Designing a minibinder against a DUF6173 family protein

The target is a DUF6173 family protein from Methylorubrum.

Target sequence: MQFISSNYNKSEVKEQTDISRESHEQKKSSDENAASKHTFIALINAVRIFELSLDHMHEIGAYFVSDAGGRTFHVRRISQSGSLIIFEGMFDGHPIHLVKHHTQVNIALIALPKINTEPARIGFVAGD

Starting binder sequence: SLLEDTMANIKKTYDGLLKRYKKVSKANKGGDPDLDDLLKNIKYKMDVQKDHYDDLAAIKASE

This is the structural model for those sequences.
Amino acid sequence: MQFISSNYNKSEVKEQTDISRESHEQKKSSDENAASKHTFIALINAVRIFELSLDHMHEIGAYFVSDAGGRTFHVRRISQSGSLIIFEGMFDGHPIHLVKHHTQVNIALIALPKINTEPARIGFVAGD
Amino acid sequence: SLLEDTMANIKKTYDGLLKRYKKVSKANKGGDPDLDDLLKNIKYKMDVQKDHYDDLAAIKASE
Repeated sequence: MQFISSNYNKSEVKEQTDISRESHEQKKSSDENAASKHTFIALINAVRIFELSLDHMHEIGAYFVSDAGGRTFHVRRISQSGSLIIFEGMFDGHPIHLVKHHTQVNIALIALPKINTEPARIGFVAGD
Repeated sequence: SLLEDTMANIKKTYDGLLKRYKKVSKANKGGDPDLDDLLKNIKYKMDVQKDHYDDLAAIKASE
């Protein structure tokens, strides 16, 4: 009778190691996403309070250059994707995405005159 | 949680705006243009709060 137990043991060890490595990578990605979402929810609260202070002639904007004389854009949506927070909007008729790591979100919000008949209302979308 | 706390705060803000809307509506007997503008602004803010609440509910549902 043939004996085959040694191949089974090596296959089990390799499979277990692969499962453990894969599980660690999924947990690390999930932890980063959870931290990013926590920051995102806190940011949403700050942004919505600022938007609540606007009248119907203004809409939310942001600076996309850090200097005081920097340029502004009209923010249309703030999204979260993995570790990133993305400020999506329009600059001079062109789409713009300001991409920030969730630990480095430092942005100045500004009231801008509305572009269209009705002021744009900012949206929020999270990933995964 | 922060998400649930934020949603509760949005609802509280909406309820306050609705109360104010009803009060101003009762005072607007002759279609006063200043009161009409105030009602428009309150309604706009209510719509903003509803949009934010719906966005957060979608985020919560995806968890």

All structures and outcomes here are computed, not measured, and come from scoring the interface of predicted complexes.

1. D55Y makes predicted affinity fall sharply. In the starting design, binder D55 on helix 2 lies against target F124 and hydrogen bonds to its backbone. With tyrosine, the model cannot place the binder reliably. A short carboxylate is well suited to accepting a backbone hydrogen bond, and its loss is a plausible cause. The starting sequence remains the working design.

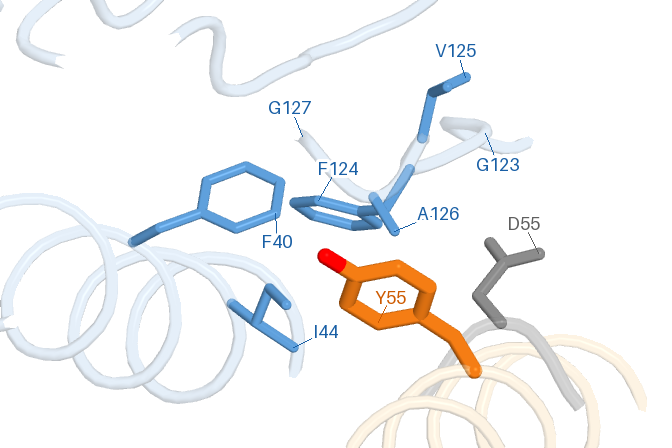
Binder D55Y near target G123, F124 and A126, with the old side chain gray, the new one orange and target residues blue. Throughout, dashed lines are the polar contacts of just the one model drawn; the discussion ignores those that don't recur across predictions.

2. Y44F leaves the score essentially level and is not kept. Binder Y44, on helix 2, rests against target H56, P119 and R121, and phenylalanine retains the latter two. The hydroxyl therefore seems to add little.

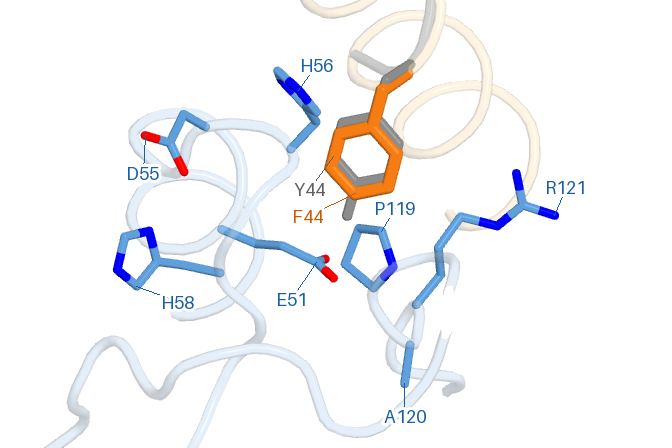
Binder Y44F beside target H56, P119 and R121.

3. Y44R/Q49N is superior by the score and becomes the working design. Binder R44 leaves target P119 and R121, lies along target D55 and H56, and hydrogen bonds to the backbone of target L54. Arginine's long reach and hydrogen bond donors may suit this loop. Also on helix 2, the shorter N49 still touches target L52 but loses glutamine's hydrogen bond to target R48. Target L52 gains contact with binder V48 and loses it with binder T13. Neither mutation can take the credit alone.

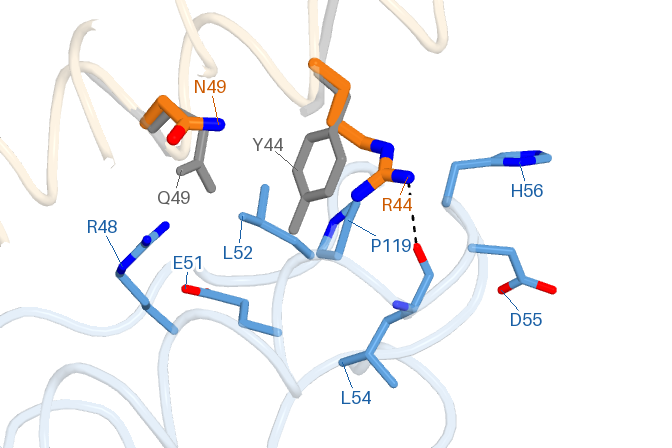
Binder Y44R/Q49N with target R48, L52, L54, D55 and H56.

4. N9Q makes no appreciable difference to predicted affinity and is set aside. On helix 1, binder N9 only grazes target R48, whereas the longer glutamine forms a hydrogen bond to it. An added bond need not help, perhaps because exposed polar groups are already well satisfied by water.

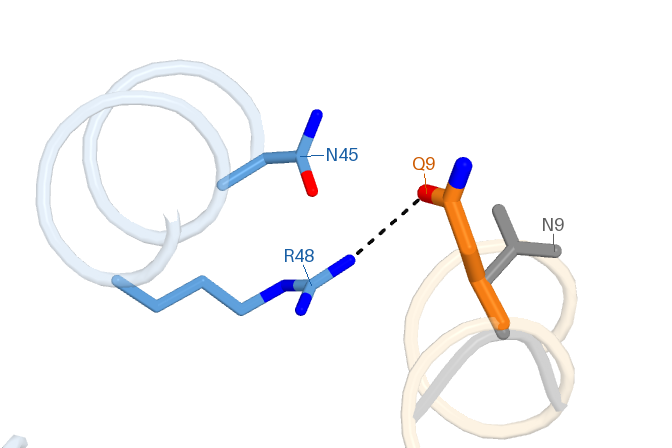
Binder N9Q near target N45 and R48.

5. D36T scores about the same as the working design, which stays unchanged. Neither aspartate nor threonine at this helix 2 position makes a lasting contact with the target, consistent with the neutral result.

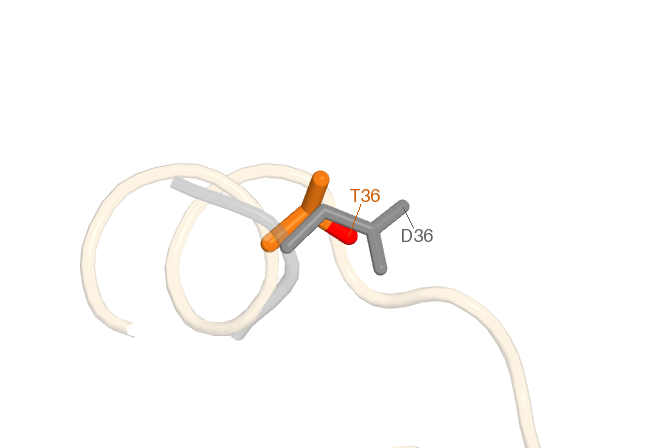
Binder D36T, with no target residue near enough to show.

6. I10F/I59T is far less likely to bind, by the model, and is dropped. Binder I10 on helix 1 normally meets target R48, while I59 on helix 2 meets target F124 and A126. The mutant has no dependable predicted placement. Extra bulk at position 10 or lost hydrophobic surface at position 59 could be responsible, but the two cannot be separated.

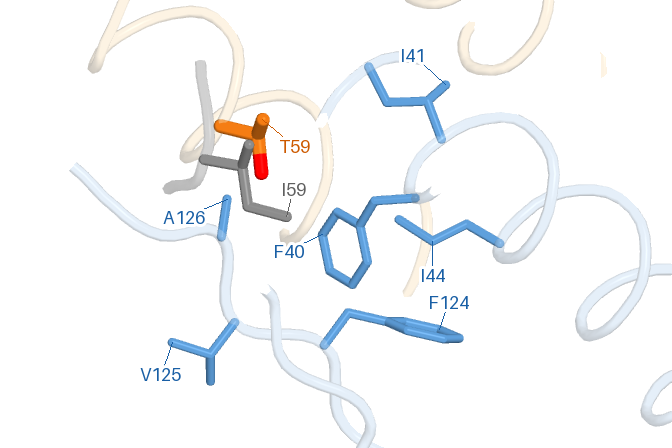
Binder I59T near target I41, F124 and A126.

7. With D51E, predicted affinity falls steeply, so aspartate stays. Both acids at this helix 2 position form a salt bridge with target R121. The losses lie elsewhere: binder R44 parts from target D55, and binder V48 from target E51. Accommodating the extra methylene may disturb neighbouring packing even though the charge is conserved.

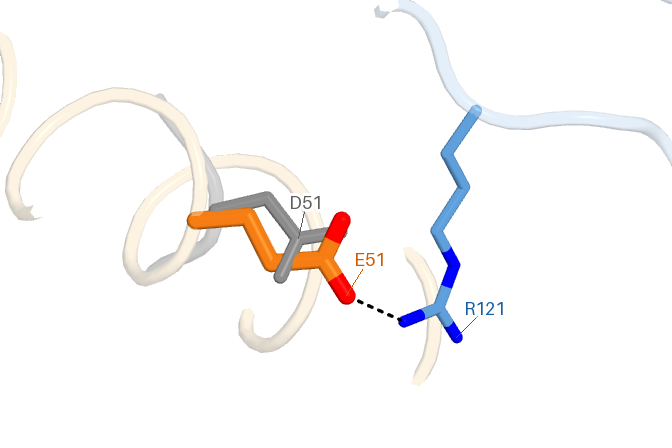
Binder D51E and target R121.

8. D47N is about as likely to bind as the working design, by the model, and is not adopted. Binder D47 on helix 2 also forms a salt bridge with target R121, which neutral asparagine merely brushes. This bridge appears dispensable, possibly because binder D51 already pairs with the same arginine.

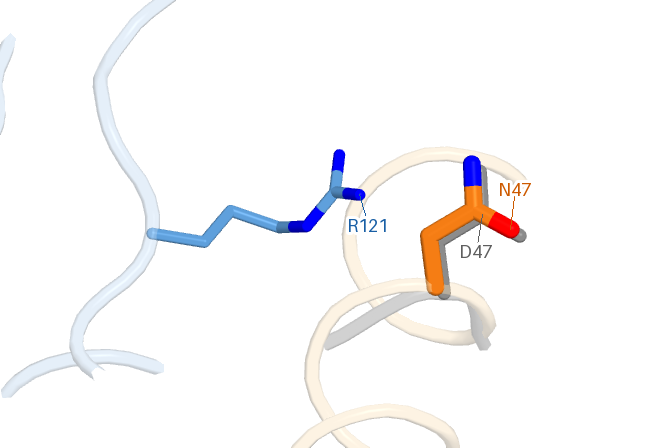
Binder D47N and target R121.

9. L3M/D55H is greatly inferior by the score and is discarded. In the working design, L3 on helix 1 sits against target I41, and binder D55 bonds to the backbone of target F124. The mutant complex is too uncertain for its contacts to be read. The D55Y result casts suspicion on histidine, though methionine may contribute.

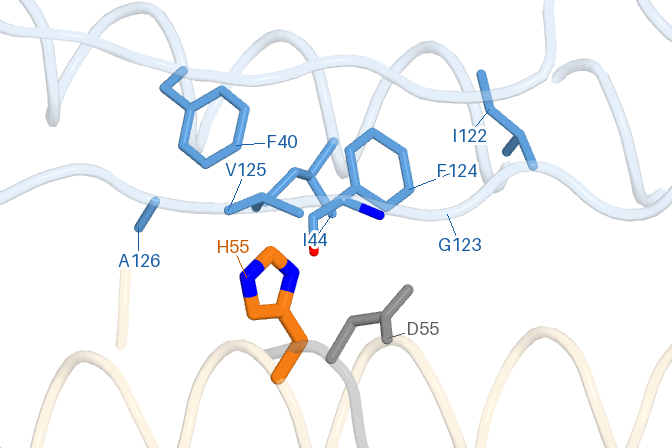
Binder D55H near target G123, F124 and A126.

10. I10W/K45S brings a large fall in predicted affinity and is not kept. Binder W10 covers target L52 as well as R48, but shortening K45 on helix 2 to serine nearly removes its own contact with target L52. Binder R44 loses its bond to target L54 and its contact with target D55, and binder L2 leaves target A42. Broader contact at one position thus accompanies losses across the site, though either mutation could cause them.

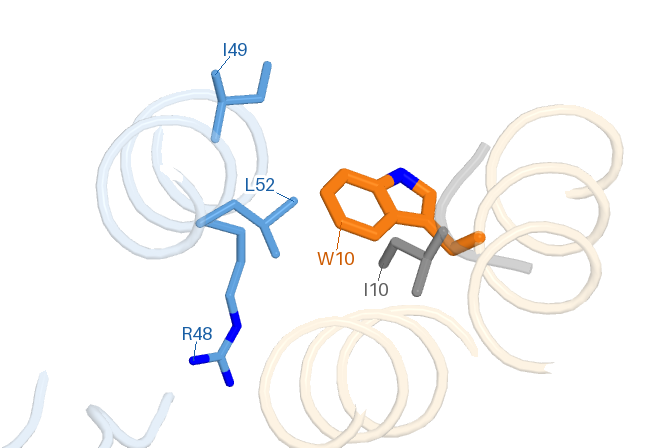
Binder I10W with target R48, I49 and L52.

11. I59F is much less likely to bind, by the model, so isoleucine stays. The ring keeps target A126, gives up target F124 and reaches target K37 and I41. Binder T6 gains a hydrogen bond to target N45, and binder E63 a salt bridge to target K37. Meanwhile, binder L2 loses target A42, and the bridge from binder D47 to target R121 becomes simple packing. These mixed changes do not readily explain so large a penalty.

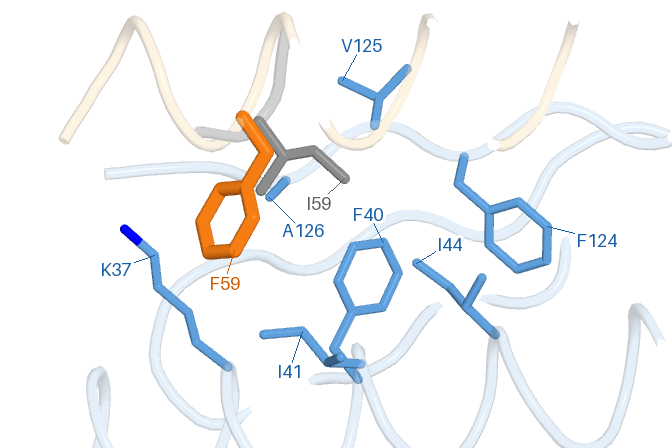
Binder I59F among target K37, I41, F124 and A126.

12. R44K is inferior by the score, and arginine is retained. Lysine forms a salt bridge with target E118 in place of the contacts with target L54, D55 and H56. Binder T6 and H52 gain hydrogen bonds, but binder K45 and V48 lose packing contacts and binder D47 loses its salt bridge. Positive charge alone seems insufficient here, and the fit of the guanidinium group to the loop may be what matters.

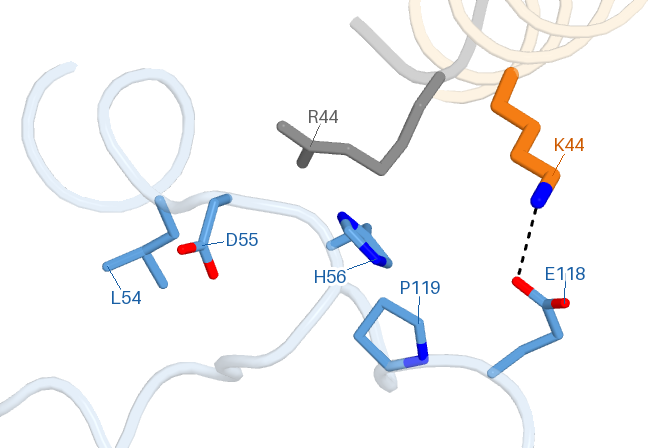
Binder R44K with target L54, D55, H56 and E118.

13. For I10D/R44N, predicted affinity falls heavily, and neither mutation is kept. Despite its charge, binder D10 holds no stable contact with target R48, and binder N44 only skims target L54, D55 and P119. Binder K40 and N41 pick up contacts on the target loop, while the losses include the hydrogen bond from binder H52 to target E51. Either replacement, or both, could account for the fall.

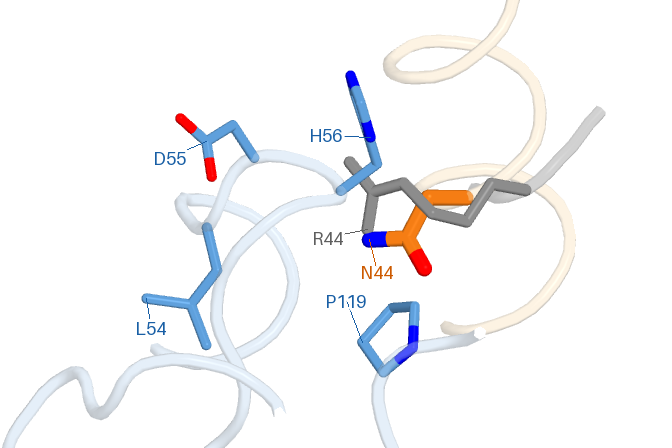
Binder R44N near target L54, D55, H56 and P119.

14. I10T raises predicted affinity and joins Y44R/Q49N in the working design. Where isoleucine simply leans on target R48, threonine hydrogen bonds to it, although binder H52 loses contact with target F124. Threonine keeps a compact, branched shape and adds a hydroxyl, which probably makes it a better partner for the polar end of arginine.

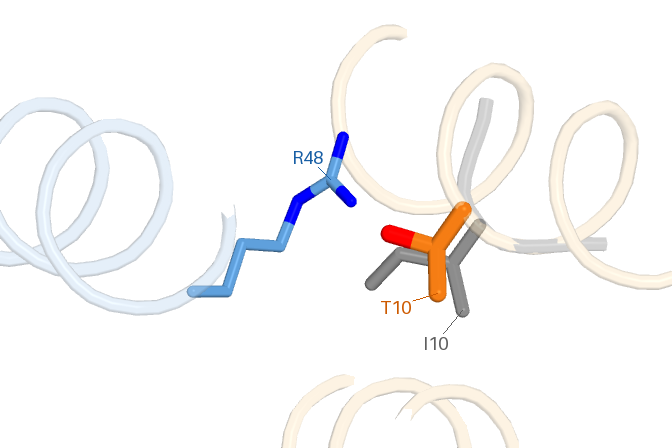
Binder I10T and target R48.

15. D55W is less likely to bind than the new working design, by the model, and is rejected. Tryptophan lies against target G123 and F124 but lacks the backbone hydrogen bond. Binder H52 gains contact with target V47 and F124, while binder V48 loses target R121. The added packing apparently cannot replace what aspartate provides.

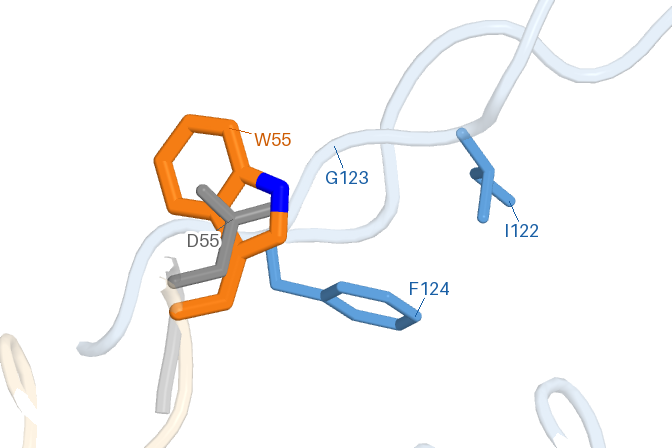
Binder D55W beside target I122, G123 and F124.

16. D47T/N49Y proves far inferior by the score and is dropped. Binder position 47 stays at the fringe of target R121, while Y49 presses on target L52, which N49 now only grazes in the working design. The binder shifts and makes new contacts, including a salt bridge from its D55 to target R48. However, binder T10 loses its bond to that arginine, and binder L2 and R44 lose packing. The bulky tyrosine may drive the shift, but it is not tested alone.

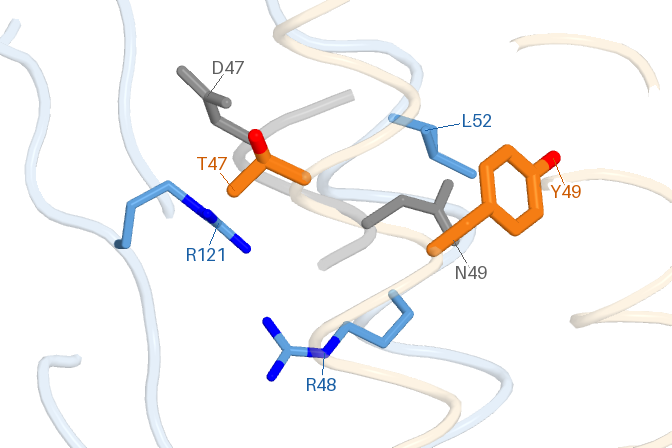
Binder D47T/N49Y with target R48, L52 and R121.

17. H52Q lowers predicted affinity, so histidine remains. At this helix 2 position, both side chains rest on target R48 and hydrogen bond to target E51. The contacts do not explain the difference.

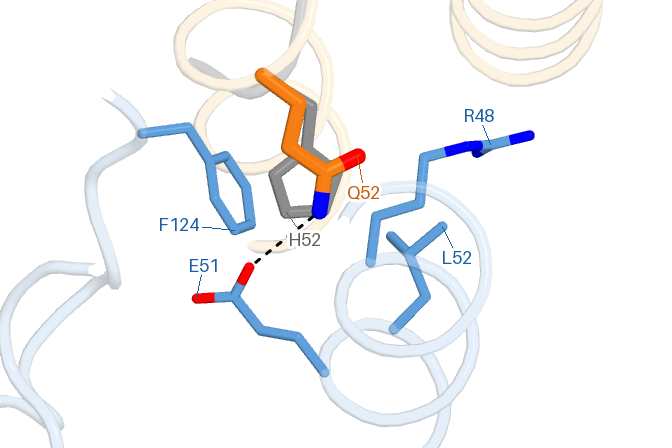
Binder H52Q among target R48, E51, L52 and F124.

The best design overall carries I10T/Y44R/Q49N. It is far superior to the start by the score, and its interface is predicted with confidence.

Final binder sequence: SLLEDTMANTKKTYDGLLKRYKKVSKANKGGDPDLDDLLKNIKRKMDVNKDHYDDLAAIKASE

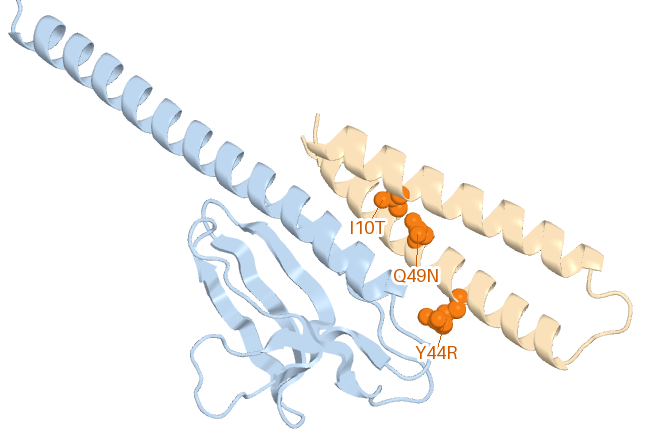
The final complex, with the target pale blue, the binder pale orange and the side chains of I10T/Y44R/Q49N as orange spheres.

Against this target, the predictions favor precisely placed polar groups supported by hydrophobic packing. On binder helix 1, they favor a small hydrogen bonding residue, T10, facing target R48. On helix 2, they favor R44 reaching the backbone of target L54 (adopted together with N49), a short acid at 51 for target R121, histidine at 52 for target R48 and E51, and aspartate at 55 for the backbone of target F124. Binder L2, L3, L56 and I59 supply aliphatic contacts to target I41, A42, I44 and A126, although only I59 is tested by itself.

Binder positions 9, 36 and 47 tolerate the single mutations tried. The predictions disfavor aromatic residues at 55 and phenylalanine at 59, while the evidence against large rings at 10 and 49 comes only from double mutants. They also disfavor the seemingly conservative R44K, D51E and H52Q, which suggests that side chain length and shape matter here along with charge and polarity.